Researcher: The target is a cupin type-2 domain-containing protein from the Terrabacteria group: MILNSEAIKPFDFDGLSIRDFTATLNTSSSLAHIRVLPHTSHRRAWSKESDKYYYVISGQLQFVLDAVEYTLKAGDVCIVSQGHKFSYANTTETPVDLLLIHTPKFNIDAEIFDE

The starting binder is a nanobody: QVQLVESGGGLVQAGGSLRLSCAASGNIRRILWSGWYRQTPGSQRELVATINFGADTTAGNTNYVDSVKGRFTISGDNAKNTVYLQMSSLKPEDTAVYYCNLFILAGGGYGFENYWGQGTQVTVSS

Where do they meet?

Modeller: Mainly on target strands bearing His39, Ser41, Gln62, Val64, Glu69 and Ser87 to Asn90, with loops contributing Arg44, Ala67, Thr91 and Glu93. Residues I don't assign to the target are the binder's, numbered sequentially rather than by an antibody scheme. All structures and binding changes here are computed, not measured.

Researcher: Are leucines in place of Trp33 and Asn52, with valine in place of Phe112, expected to increase affinity?

Modeller: No; a large decrease is expected, so the starting design remains our template. There, Trp33 meets target His39 and Glu93, Asn52 hydrogen-bonds to target Thr91's backbone, and Phe112 spans the strands. The mutant cannot be placed reliably, and no single replacement can be blamed.

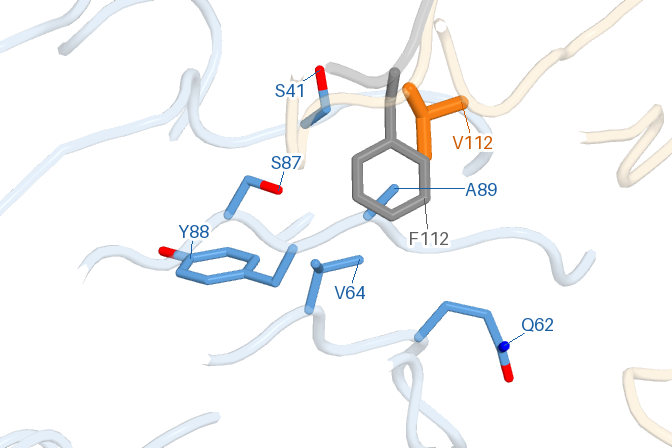
Valine in place of Phe112, overlaid on the template's pose near target Val64, Tyr88 and Ala89, with the old side chain gray, the new orange and the target blue. Here and below, any dashes link polar atoms that lie close in one sampled model; the text counts only contacts that most of the models share.

Researcher: What would you expect isoleucine in place of Gly54 to do to binding?

Modeller: Probably nothing. The CDR2 glycine only grazes target Gln62, and isoleucine finds no lasting partner. The template stays.

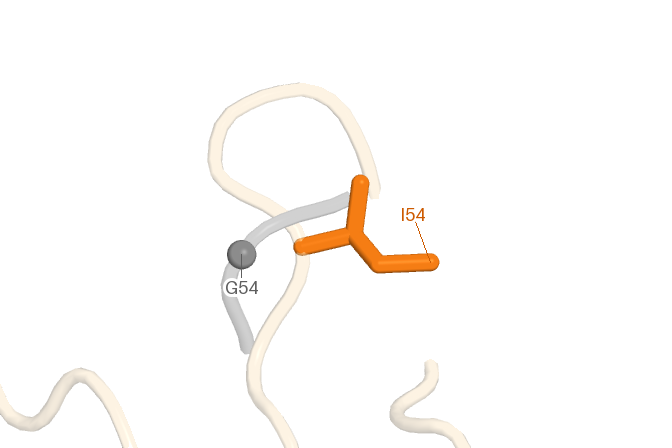
Isoleucine in place of Gly54, with no target residue near enough to show.

Researcher: How does leucine in place of Phe103 look for binding?

Modeller: Promising: predicted binding improves greatly, making this the template. Both side chains, in CDR3, rest against target His39, Ala89 and Thr91, so leucine may simply fit better than a rigid ring. Other contacts shift too, with Gly109's backbone gaining a hydrogen bond to target Arg44 and Tyr110's losing one to target Ser87.

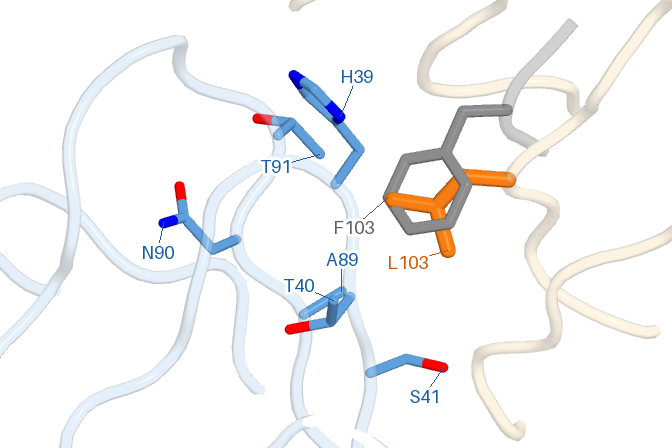
Leucine in place of Phe103, beside target His39, Ala89 and Thr91.

Researcher: Is the mutant with asparagine in place of Leu105 worse at binding than the template?

Modeller: No, they're predicted to be comparable, and leucine stays. Its light CDR3 contact with target Val64 and Glu69 becomes a hydrogen bond to that glutamate, perhaps only repaying the cost of shedding water.

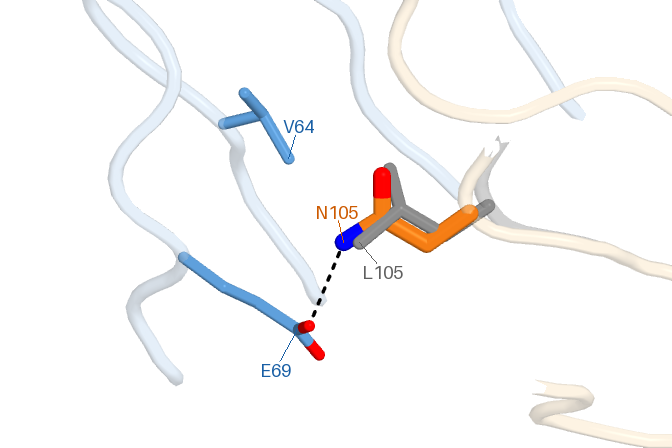
Asparagine in place of Leu105, beside target Val64 and Glu69.

Researcher: If we put phenylalanine in place of Trp33, do we lose affinity?

Modeller: No, modelled affinity is kept, though the template is unchanged. The smaller CDR1 ring still lies against target His39, but gives up target Thr91 and the hydrogen bond to target Glu93. Asn52 bonds to that glutamate instead, possibly compensating.

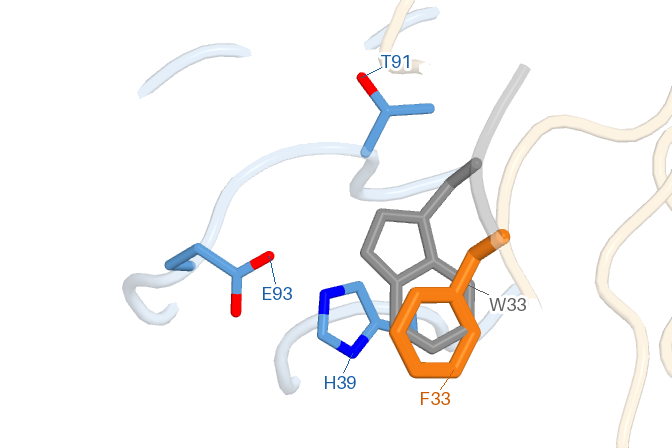
Phenylalanine in place of Trp33, near target His39, Thr91 and Glu93.

Researcher: Is alanine in place of Gly54 expected to increase affinity?

Modeller: Yes, an increase is expected, and it joins the template. Alanine settles against target Gln62, where glycine had no stable contact, and Asn52 gains a hydrogen bond to target Thr91. Since isoleucine brought nothing, a small side chain seems to suit this spot.

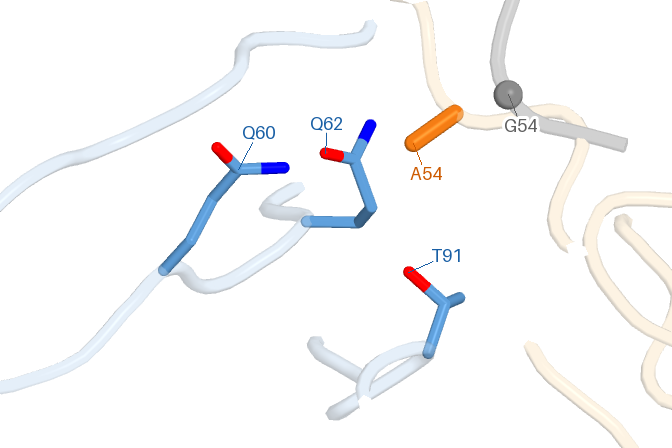
Alanine in place of Gly54, near target Gln60, Gln62 and Thr91.

Researcher: What would you expect from glycine in place of Trp33, valine in place of Leu105 and leucine in place of Phe112?

Modeller: Probably much weaker binding, so we keep the template. No dependable arrangement emerges. The replacements shrink side chains that covered target His39, Val64 and Tyr88, so lost packing is a plausible shared cause.

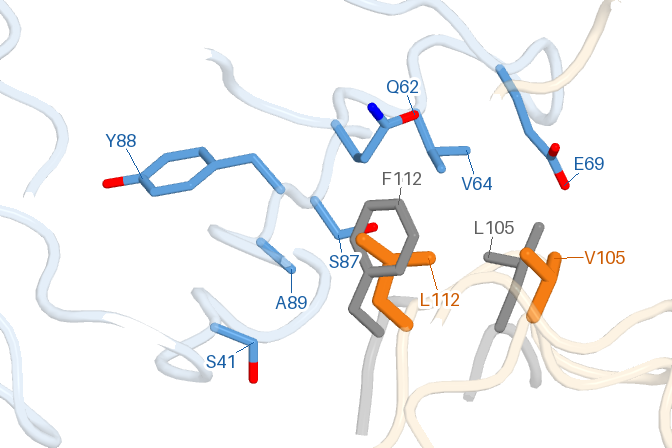
Leucine in place of Phe112 and valine in place of Leu105, near target Val64, Glu69 and Tyr88.

Researcher: How do alanine in place of Leu32, glycine in place of Tyr110 and arginine in place of Gly111 look?

Modeller: Promising: computed binding improves, and all three enter the template. Position 32 loosens its contact with target Thr91, while 110 trades packing against target Ala67 for a backbone hydrogen bond to target Ser87. Arg111 lies against target Arg44, which glycine only skimmed; arginines can stack despite their like charges. The credit cannot be divided.

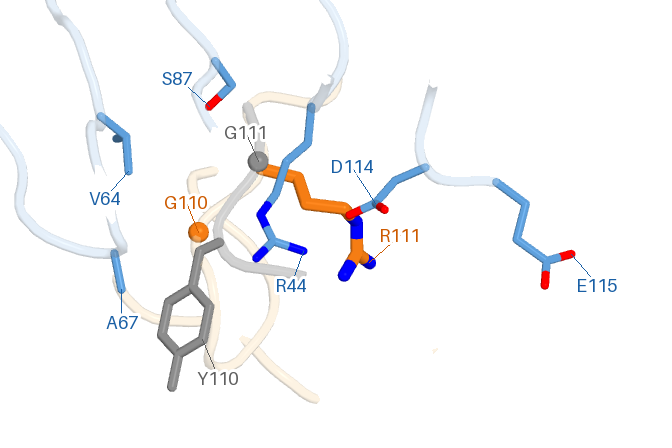
Glycine in place of Tyr110 and arginine in place of Gly111, near target Arg44, Ala67 and Ser87.

Researcher: Is binding worse with lysine in place of Gly109, tyrosine in place of Arg111 and histidine in place of Phe112?

Modeller: Yes, far worse by prediction; the template stands. Lys109 and Tyr111 both touch target Arg44. His112 hydrogen-bonds to target Glu69 but abandons phenylalanine's contacts with target Gln62, Val64, Ser87 and Tyr88. A polar ring may suit that patch poorly, though its effect isn't isolated.

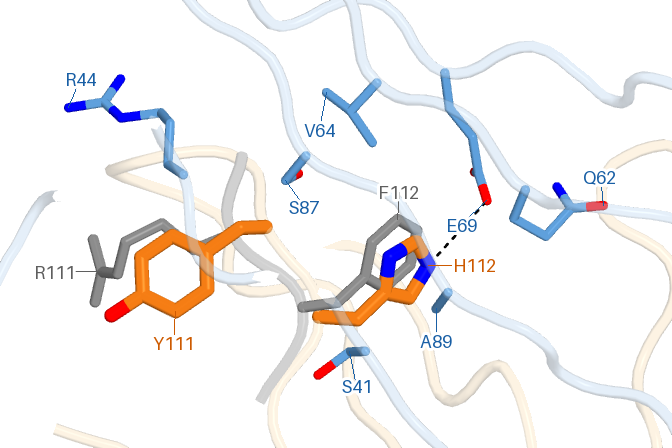
Histidine in place of Phe112 and tyrosine in place of Arg111, near target Arg44, Val64 and Glu69.

Researcher: If we put alanine in place of Leu103, do we lose affinity?

Modeller: Yes, predicted affinity falls sharply, so leucine stays. Alanine no longer holds target His39 and Ala89, and the hydrogen bonds from Trp33 to target Glu93 and Asn52 to target Thr91's backbone disappear. With phenylalanine also inferior, this site apparently prefers intermediate bulk.

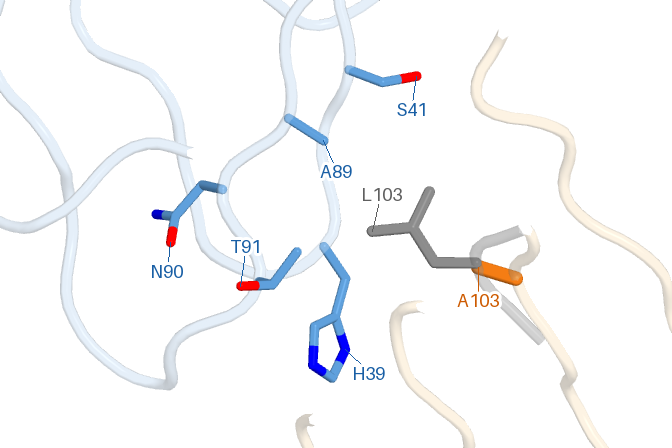
Alanine in place of Leu103, near target His39, Ala89 and Thr91.

Researcher: Is valine in place of Ala55 expected to increase affinity?

Modeller: No; no change is expected, and alanine stays. This CDR2 position goes from brushing target Gln62 to leaning on target Glu69, whose charge presumably offers valine little.

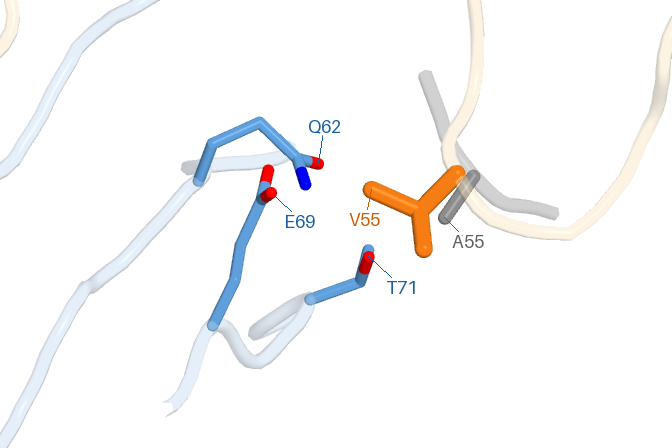
Valine in place of Ala55, near target Gln62, Glu69 and Thr71.

Researcher: What would glycine in place of Asn114 do to binding, if anything?

Modeller: Probably nothing, going by the prediction, so the template holds. This CDR3 asparagine hardly reaches target His39 and Ser41, and glycine makes no persistent contact. Asn52 and Phe112 each lose a hydrogen bond without evident cost.

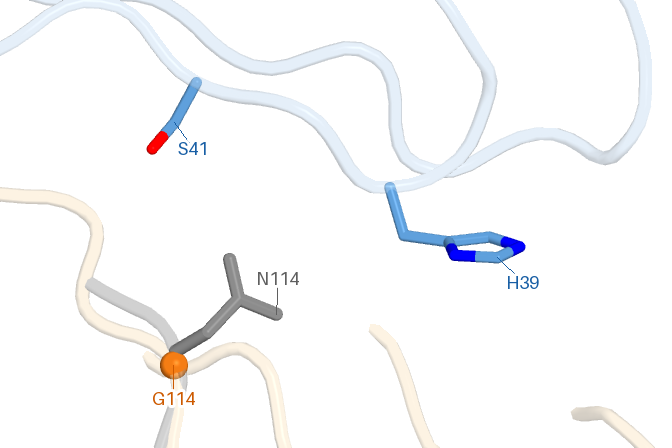
Glycine in place of Asn114, near target His39 and Ser41.

Researcher: How do aspartate in place of Ala32, arginine in place of Gly110 and lysine in place of Asn114 look?

Modeller: Poor; modelled binding deteriorates greatly, and none is kept. Ala32 and Asn114 were marginal contacts, while Gly110's backbone bonded to target Ser87. Added charge or bulk could interfere, but without a trustworthy pose the contacts can't explain it.

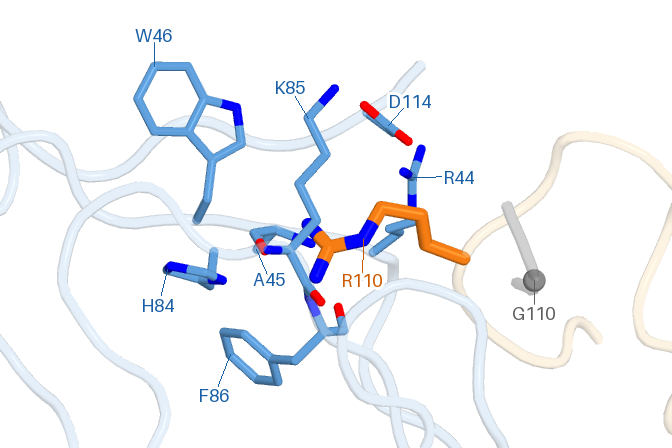
Arginine in place of Gly110, overlaid on the template's pose near target Arg44, Trp46 and Lys85.

Researcher: Is the mutant with serine in place of Gly108 worse than the template?

Modeller: No, their computed binding is comparable, and glycine stays. Either residue in this CDR3 position just skirts target Ala67, while the backbone hydrogen bond to target Ser87 passes from Gly110 to Phe112.

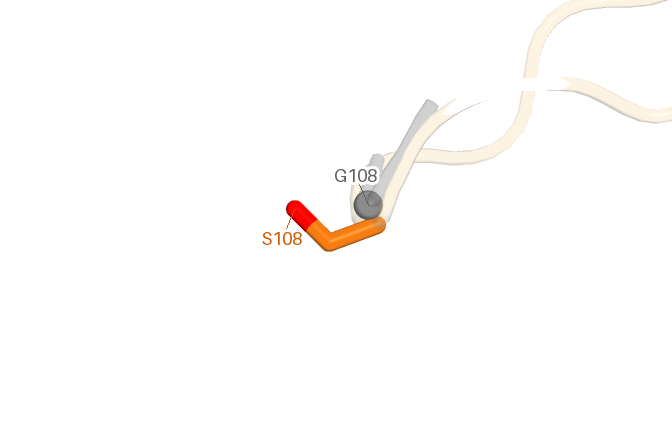
Serine in place of Gly108, with no target residue close enough to draw.

Researcher: With tyrosines in place of Asn52 and Gly110, and leucine in place of Phe112, do we lose affinity?

Modeller: Yes, expected affinity falls steeply, leaving the template as it is. No convincing complex forms. The replaced residues held target Thr91, Ser87 and the patch around Val64. Tyrosine at 110 was tolerated earlier, which casts suspicion on the other two without proving either responsible.

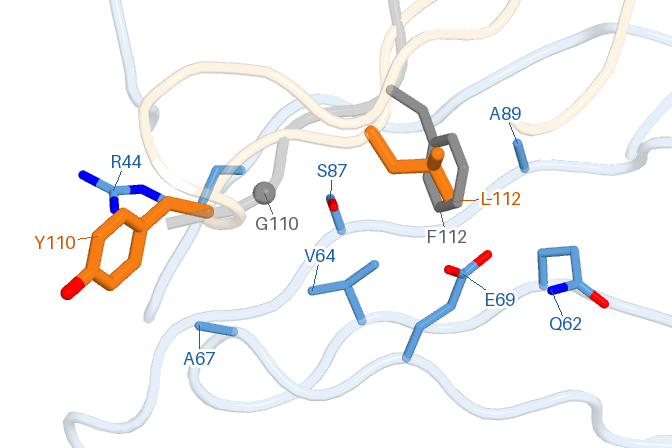
Leucine in place of Phe112 and tyrosine in place of Gly110, near target Val64, Ala67 and Ser87.

Researcher: Are alanine in place of Leu103, glutamate in place of Gly109 and leucine in place of Arg111 expected to increase affinity?

Modeller: No; a large decrease is expected, and none is adopted. Glu109 gains a salt bridge to target Arg44, which Leu111 still touches, but Ala103 again lets go of target His39 and Ala89. That replacement was very costly alone and could account for the loss.

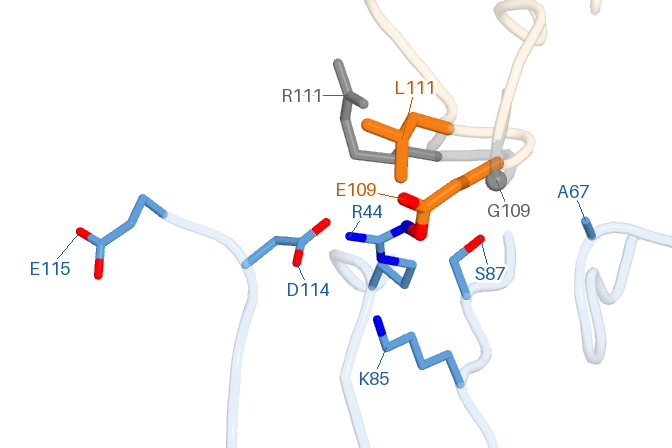
Glutamate in place of Gly109 and leucine in place of Arg111, near target Arg44, Lys85 and Ser87.

Researcher: Which design comes out best?

Modeller: The one carrying Ala32, Ala54, Leu103, Gly110 and Arg111, with a confidently modelled interface and far better predicted binding than the start: QVQLVESGGGLVQAGGSLRLSCAASGNIRRIAWSGWYRQTPGSQRELVATINFAADTTAGNTNYVDSVKGRFTISGDNAKNTVYLQMSSLKPEDTAVYYCNLLILAGGGGRFENYWGQGTQVTVSS

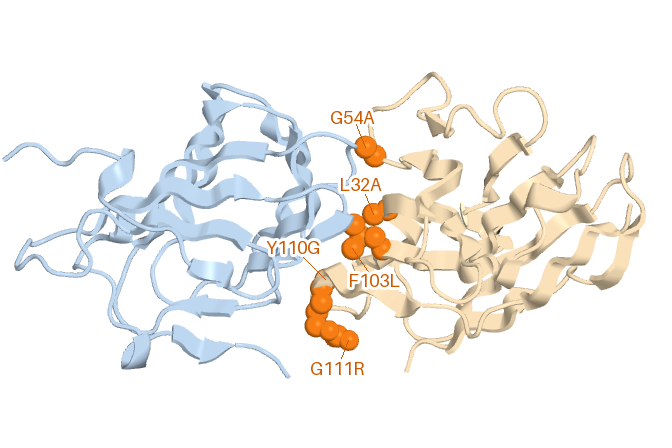
The final complex, target pale blue and binder pale orange, with side chains that differ from the start as orange spheres.

Researcher: What does this target want from a binder?

Modeller: The predictions favor a medium hydrophobic side chain at 103, leucine, against target His39 and Ala89, and a small one at 54, alanine. Single replacements support both. They also favor keeping Phe112 across the strands: every mutant lacking it fares far worse, although each carries other replacements. Position 33 accepts either tryptophan or phenylalanine against target His39.

Around that core, the favored design pairs Arg30 with target Glu69 in a salt bridge, Asn52 with target Thr91, Gly110's backbone with target Ser87, and Arg111 with target Arg44, though their separate contributions are unknown. The predictions argue against alanine or phenylalanine at 103, shrinking several core side chains together, or charging 32, 110 and 114 at once. The single replacements at 55, 105, 108 and 114 make little difference, and a new salt bridge at the edge is not predicted to make up for lost central packing.